# A nanobody against a stress responsive A/B barrel domain

A glutamine, able both to give and to accept hydrogen bonds, sits beside a leucine on a strand of the stress responsive A/B barrel domain from Cyclonatronum. This domain is our target, and the binder is a nanobody. All structures and changes in binding described here are computed, and none is measured.

Target sequence: MKQSMILHSVYFYFKTDTPEEIFEQQRERIFELNNQLSVVQLTFAGPPAGIERDVVDNSYGMSLHMLFQDEADLNTYQQHELHQKFVADFKPYWTSIKVYDTSV

Starting nanobody: QVQLQESGGGLVQAGGSLRLSCAASGNISSVGYYGWYRQAPGKEREFVAGIFGEQINYADSVKGRFTISRDNAKNTVYLQMNSLKPEDTAVYYCAAVDFIKITSYWGQGTQVTVSS

In silico complex, binder last:
């Protein structure tokens, strides 16, 4: 049985005038999710690198990238109360998010 | 093509130690993540430990007892398993992820058996 891992990528777009400390607080909370939820095997999070090319979208404010063994583990993460608290605390600052789940 | 070969498994008494090795070969220049996974009979495969650069993660069940490390010169990843318990009995698999080709590779597995 072929089994692919999932690279879960989320790009957060922030409201105008979001306080600067919110970006750092959100980034810290993303790494706390990694530390507290063992289904998360790898985490990266940060702002756009700012590279200027026609195809590069620099309009988001922060992205996260997490590796999961499979969809069941991703679902466990998404349904966990710590994840729900993260969303509740930071969603008021977002205008939108974009989610890409890549099979690896 | 990437090949992963696990070694170091075997039979050990509870409380003992083993060190597993995962030798990576082939076109590995864009492989960034290595992980250890295990599957006991009748159970689903589970994550044990993973390493990417300086970032290391462990399953709760092995924290404090298992240590993942890598030797870049030998293209080998290790899992040092201390204070082994019968519930650690499983086939242990090494996996790698190539983030440029967006694919994963798996070894054949090595059996670890911990007797009480």
């Amino acid at each position: 049985m072929k089994q692919s891992m999932i690279l879960h990528s989320v790009y957060f777009y922030f409201k105008t005038d979001t306080p600067e400390e919110i970006f750092e607080q959100q980034r810290e909370r993303i790494f706390e999710l990694n530390n507290q939820l063992s289904v998360v095997q790898l985490t990266f999070a940060g702002p756009p690198a700012g590279i200027e090319r026609d195809v590069v979208d620099n309009s988001y404010g922060m992205s996260l990238h997490m590796l999961f063994q499979d969809e069941a583990d991703l679902n466990t993460y998404q349904q966990h109360e710590l994840h729900q608290k993260f969303v509740a605390d930071f969603k008021p600052y977002w205008t939108s998010i974009k989610v890409y789940d890549t099979s690896v | 093509q990437v090949q992963l070969q696990e070694s170091g498994g075997g039979l050990v008494q509870a409380g003992g130690s083993l060190r597993l090795s995962c030798a990576a070969s082939g076109n590995i220049s864009s492989v960034g993540y290595y992980g250890w996974y295990r599957q006991a009979p009748g159970k689903e495969r589970e994550f044990v430990a993973g390493i990417f650069g300086e970032q290391i993660n462990y399953a709760d069940s092995v924290k404090g007892r298992f240590t993942i490390s890598r030797d870049n010169a030998k293209n080998t990843v290790y899992l040092q398993m201390n204070s082994l318990k019968p519930e650690d009995t499983a086939v242990y698999y090494c996996a790698a992820v190539d983030f440029i080709k967006i694919t994963s590779y798996w070894g054949q597995g090595t059996q670890v058996t911990v007797s009480s």

Residues are numbered sequentially along each chain, without an antibody numbering scheme. Mutations are always in the binder, and each trial is compared with the working design, the best so far. The starting nanobody has no reliable modelled position on the target.

## The CDR loops

Q: What happens with V97E/I102M, both in CDR3?

A: The pair gives a poorer predicted binder. It adds a charge and swaps a branched side chain for a flexible one, but neither version docks reliably, so no contact explains the result.

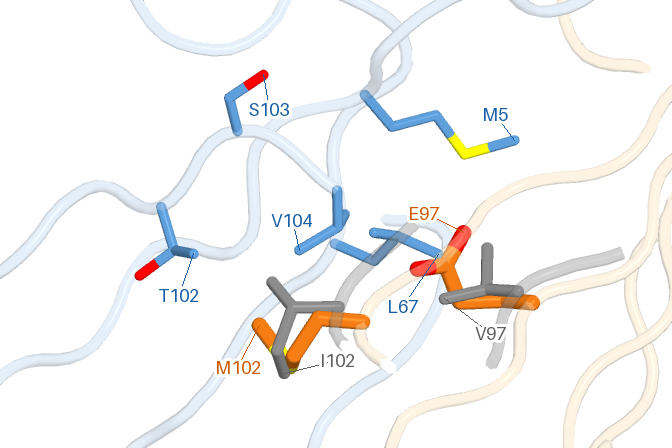
V97E/I102M with target M5, L67 and T102 to V104, showing old side chains in gray, new ones in orange and target residues in blue. Only one of the repeated predictions is pictured each time, with dashes for its possible hydrogen bonds; only those that persist from model to model count as bonds in the text.

Q: How does Y33E fare in CDR1?

A: It is predicted to be damaging. An aromatic ring gives way to a smaller, charged group, and the placement stays uncertain.

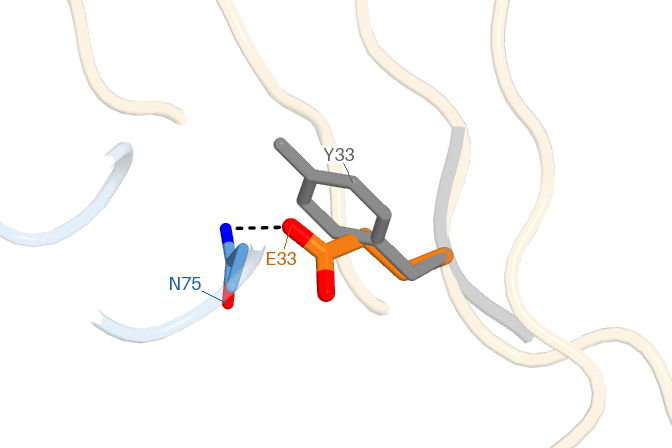
Y33E with target N75, the old binder laid onto the new pose.

Q: What about Y33I, together with I102R in CDR3?

A: The modelled interface deteriorates. With no dependable pose, we cannot separate the loss of the ring from the added positive charge.

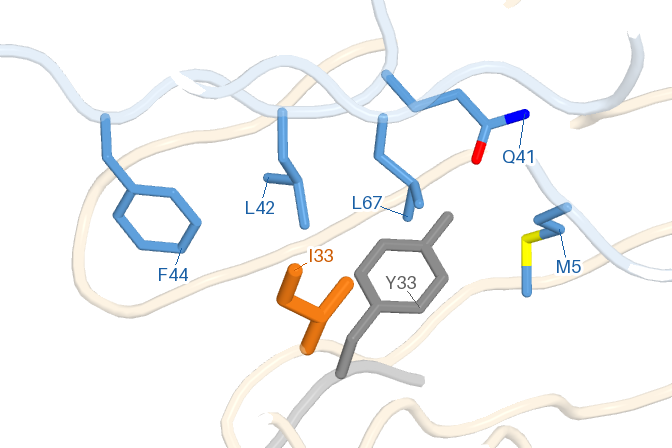
Y33I with target M5, Q41, L42, F44 and L67.

Q: What does F99G do in CDR3?

A: It makes a poorer predicted binder. Glycine removes a hydrophobic side chain and can loosen a loop, but the docking is too uncertain to say whether either matters.

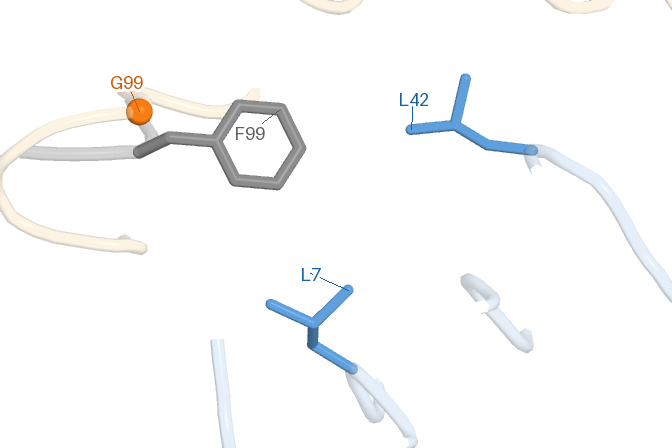
F99G with target L7 and L42.

Q: How does N57L fare in CDR2?

A: This mutation is predicted to be damaging. Leucine is near asparagine in size but lacks its hydrogen-bonding amide. There are no trustworthy contacts to compare.

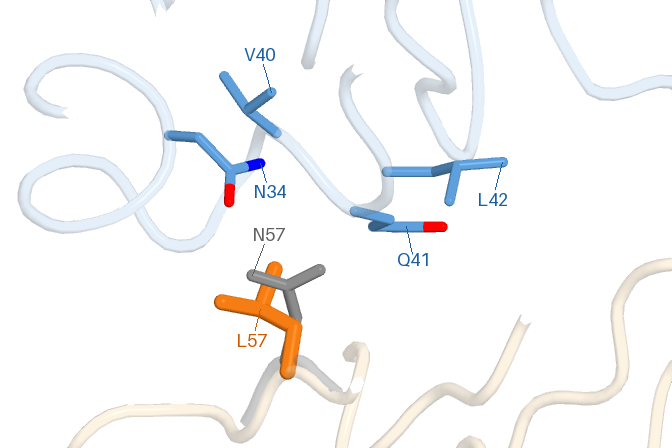
N57L with target N34, V40, Q41 and L42.

Q: What comes of Y33P in CDR1?

A: The result is a poorer predicted binder, still without a settled pose. Proline removes the aromatic ring and constrains the backbone, and either could be costly.

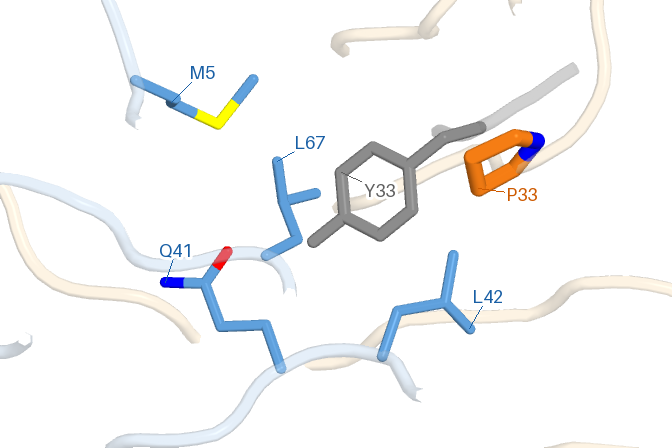
Y33P with target M5, Q41, L42 and L67.

Q: And N57F in CDR2, with T103S in CDR3?

A: The modelled interface deteriorates. Position 57 gains a nonpolar ring and position 103 loses a methyl group, but the uncertain docking singles out neither.

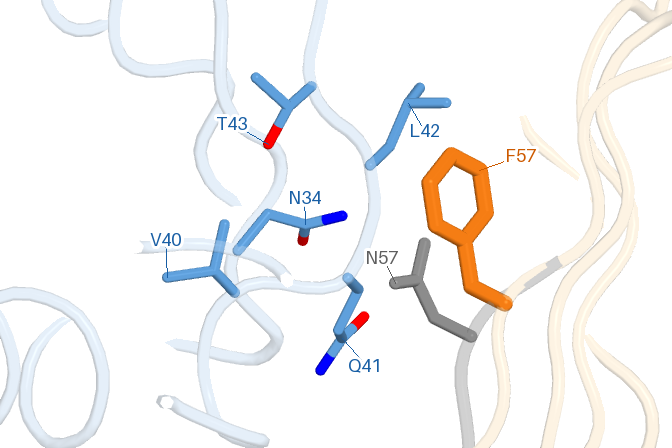
N57F with target N34 and V40 to T43.

Q: What does F52T do in CDR2?

A: It is predicted to be damaging. A small polar side chain replaces a broad hydrophobic one, with no reliable contacts to show why that hurts. The starting sequence remains the working design.

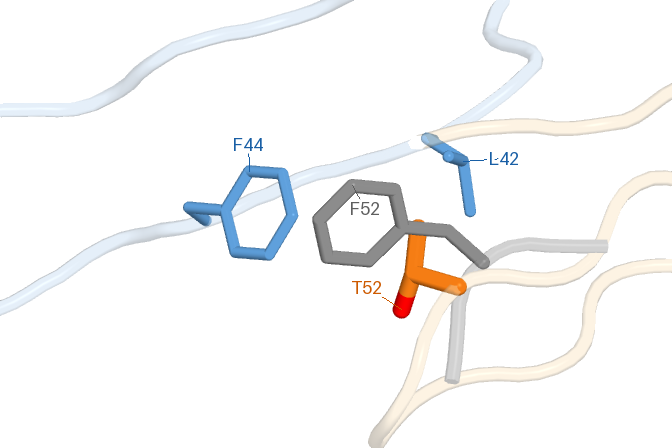
F52T with target L42 and F44.

## CDR2 and the target around S38

Q: What follows from A59H in CDR2?

A: The nanobody becomes a better predicted binder. It now takes a well-defined position, with H59 resting against S38 in a target loop. Histidine's polar ring plausibly reaches a surface that alanine is too short to cover. A59H enters the working design.

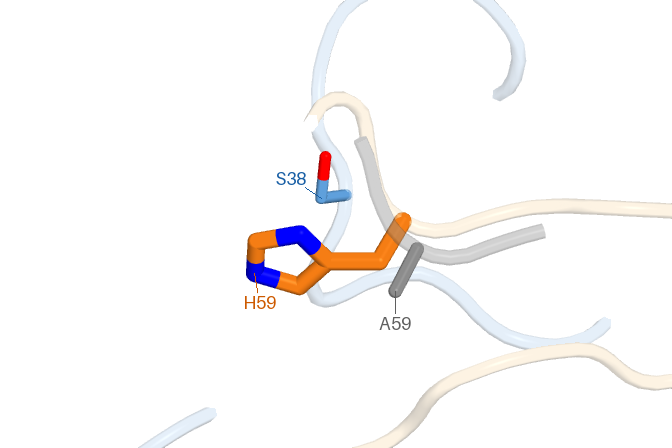
A59H with target S38.

Q: What does N57K do in the same loop?

A: The modelled interface improves greatly. N57 hydrogen-bonds to target N34 and the backbone of Q41, and lies against Q41. K57 keeps that packing but bonds to the backbone of target N34, L37 and V40, where a helix runs into a loop.

Backbone carbonyl oxygens carry partial negative charge, which probably suits the positive tip of a long lysine. Leucine and phenylalanine, tried before the pose settled, offer no such donor. N57K is carried forward.

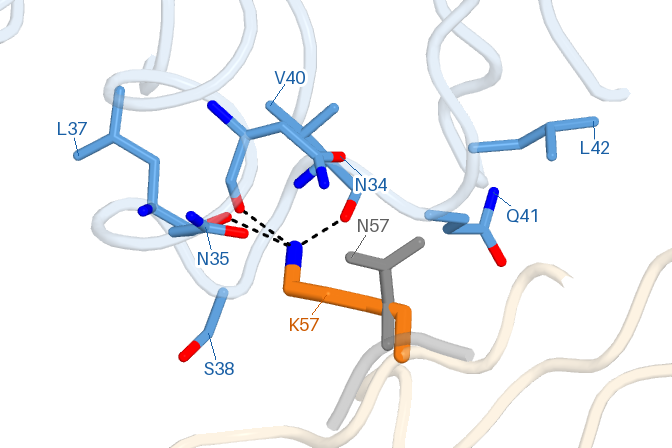
N57K with target N34, N35, L37, S38, V40, Q41 and L42.

## CDR2, CDR3 and the target strands

Q: How does Q55D in CDR2 fare with T103M in CDR3?

A: The pair is predicted to be severely damaging. Q55 lies against target L42 and hydrogen-bonds to the backbone of T43, whereas D55 holds no lasting contact. Binder K57 also loses its packing against target Q41. Position 103 only grazes target V104 in either form. The shorter, charged aspartate is the likelier culprit, though it is not tested alone.

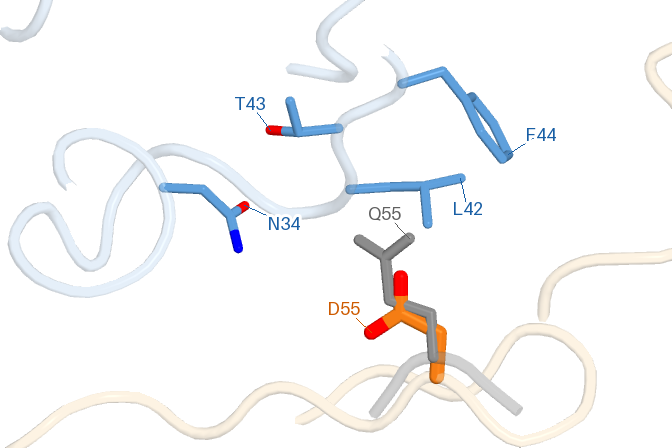
Q55D with target N34, L42, T43 and F44.

Q: What happens with I102P in CDR3?

A: It is predicted to be tolerated, with about the same outcome as before. Proline, like isoleucine, presents a nonpolar surface to V104, the target's last residue. The hydrogen bond from binder R45 to target Q3 disappears without evident net cost. The working design keeps I102.

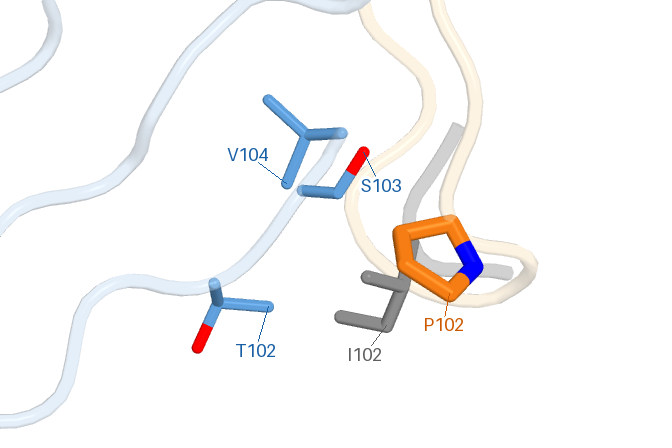
I102P with target T102, S103 and V104.

Q: What about I102K/S104G, both in CDR3?

A: Together they make a poorer predicted binder. Binder K102 lies against target T102 instead of V104. Binder S104 hydrogen-bonds to the backbone of target V104, while G104 merely brushes target K2, Q3 and V104. The bond from binder Y33 to target Q41 also goes. A looser hold on the target's end may be responsible, but the mutations cannot be judged separately.

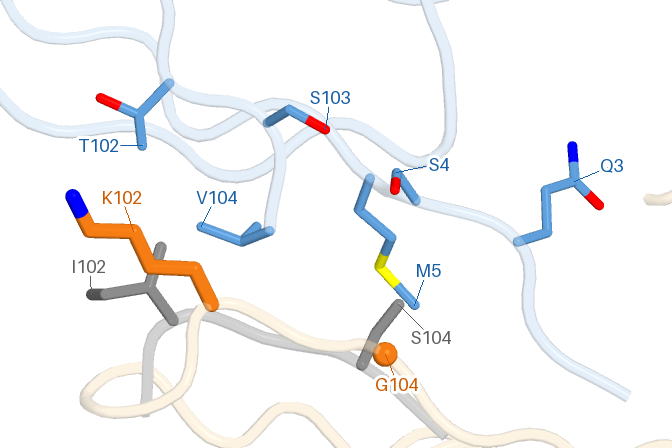
I102K/S104G with target Q3 to M5 and T102 to V104.

Q: With K57 in place, what does the reversal H59A do?

A: The modelled interface deteriorates sharply. Alanine hardly reaches target S38, and binder F99 in CDR3 loses its packing against target L42. This single mutation shows that the histidine still matters to the prediction, perhaps by steadying the whole pose.

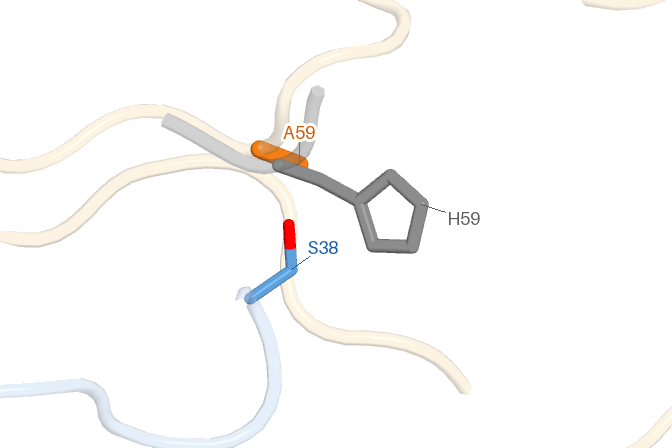
H59A with target S38.

## Aromatic positions facing target L42

Q: What comes of F52V in CDR2 with T103I in CDR3?

A: The result is a far poorer predicted binder. Beforehand, F52 rests on target L42 and F44, and T103 skims target V104. Afterwards, the nanobody has no reliable placement. Valine may be too small to cover that hydrophobic patch, consistent with F52T, but T103I could contribute.

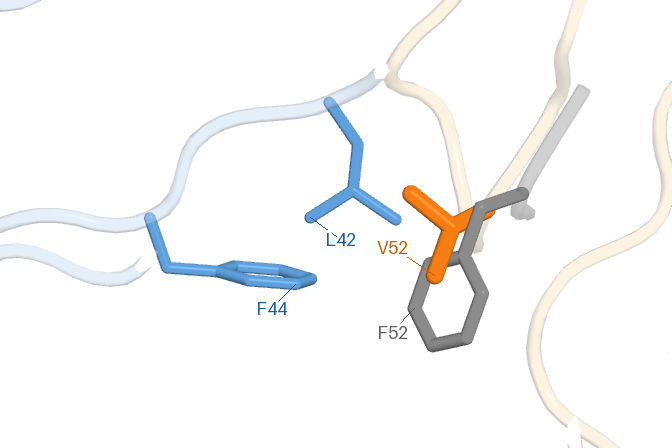
F52V with target L42 and F44.

Q: How does F52W fare?

A: It is predicted to be strongly damaging. Tryptophan meets target L42 and F44 just as phenylalanine does, so the contacts do not explain the loss. Its larger double ring may fit less well.

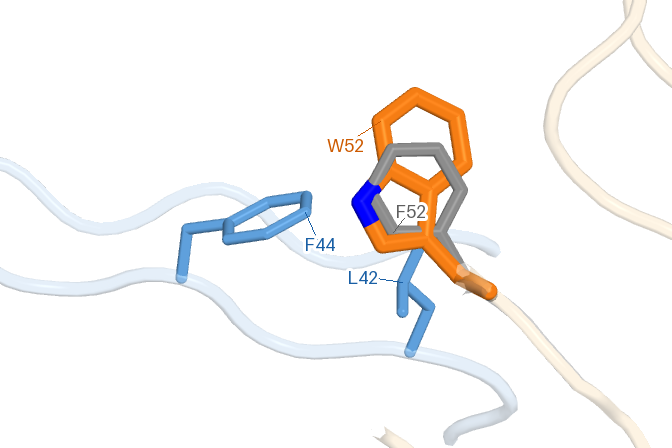
F52W with target L42 and F44.

Q: And F52Y, with I102L in CDR3?

A: This pair is predicted to be advantageous. Y52 keeps the packing on target L42 and F44, L102 keeps that on target V104, and binder S104 gains packing against target M5. Both conservative swaps may subtly adjust the fit, but neither can be credited alone. Both join the working design.

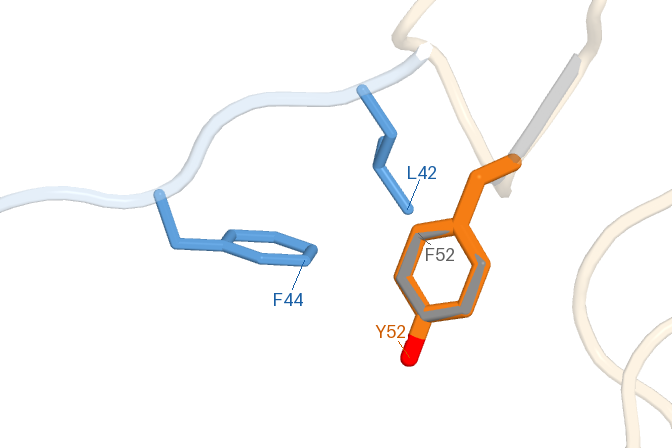
F52Y with target L42 and F44.

Q: What does Y33F do in CDR1?

A: The modelled interface is about as good as before. Y33 hydrogen-bonds to target Q41 and lies against L42 and L67. F33 lacks the bond but packs against all of these residues, while binder F99 loses contact with target L67. The ring seems to matter more than its hydroxyl, in keeping with the earlier results for glutamate, isoleucine and proline. The working design retains Y33.

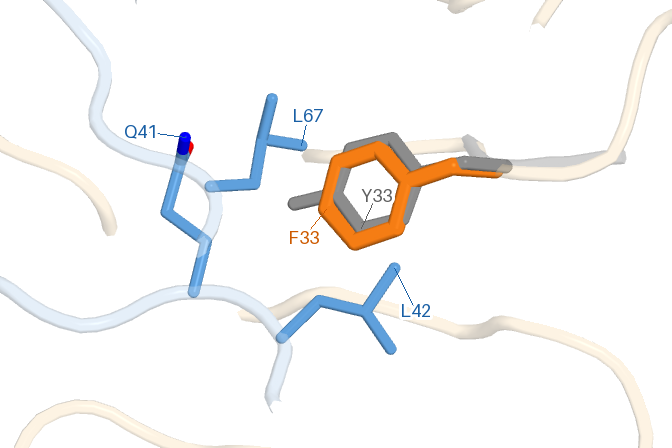
Y33F with target Q41, L42 and L67.

## The whole interface

The best design overall carries F52Y/N57K/A59H/I102L. It is a far better predicted binder than the start and has a confidently modelled interface.

Final nanobody: QVQLQESGGGLVQAGGSLRLSCAASGNISSVGYYGWYRQAPGKEREFVAGIYGEQIKYHDSVKGRFTISRDNAKNTVYLQMNSLKPEDTAVYYCAAVDFIKLTSYWGQGTQVTVSS

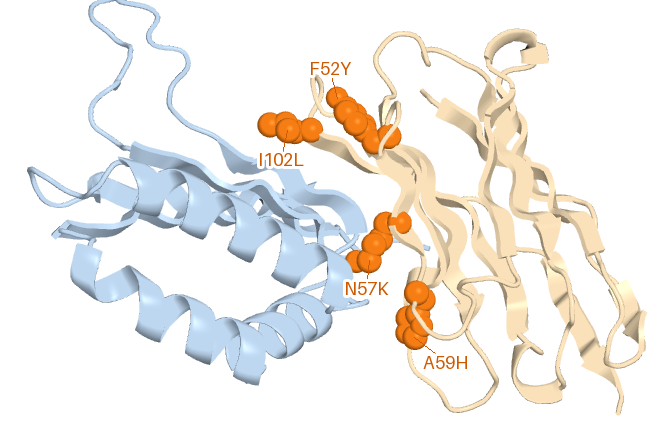
The final complex, with the target pale blue, the binder pale orange and side chains that differ from the start as orange spheres.

On this target, the predictions favor a lysine at binder position 57 to bond with the backbone of target N34, L37 and V40, and a histidine at 59 against target S38. They favor single aromatic rings around target L42, with Y52 also covering target F44, Y33 or F33 reaching L67, and F99 meeting L7 and L67. Binder Q55 supplies an amide long enough to reach the backbone of target T43.

At target V104, the modelled preference is for a nonpolar residue at binder position 102 and a hydrogen-bonding serine at 104. Binder V97 rests on target M5. The framework contributes too, though it is never varied: binder Y37 and F47 meet target Q41, R45 bonds to target Q3 and Q69, and W106 covers target M1 and M5.

The predictions disfavor alanine at 59 and tryptophan at 52. With less certainty, because the poses are unreliable or the mutations paired, they also disfavor small residues at 52, nonpolar ones at 57, aspartate at 55, positive charge at 102, glycine at 104, and removal of the ring at 33 or 99.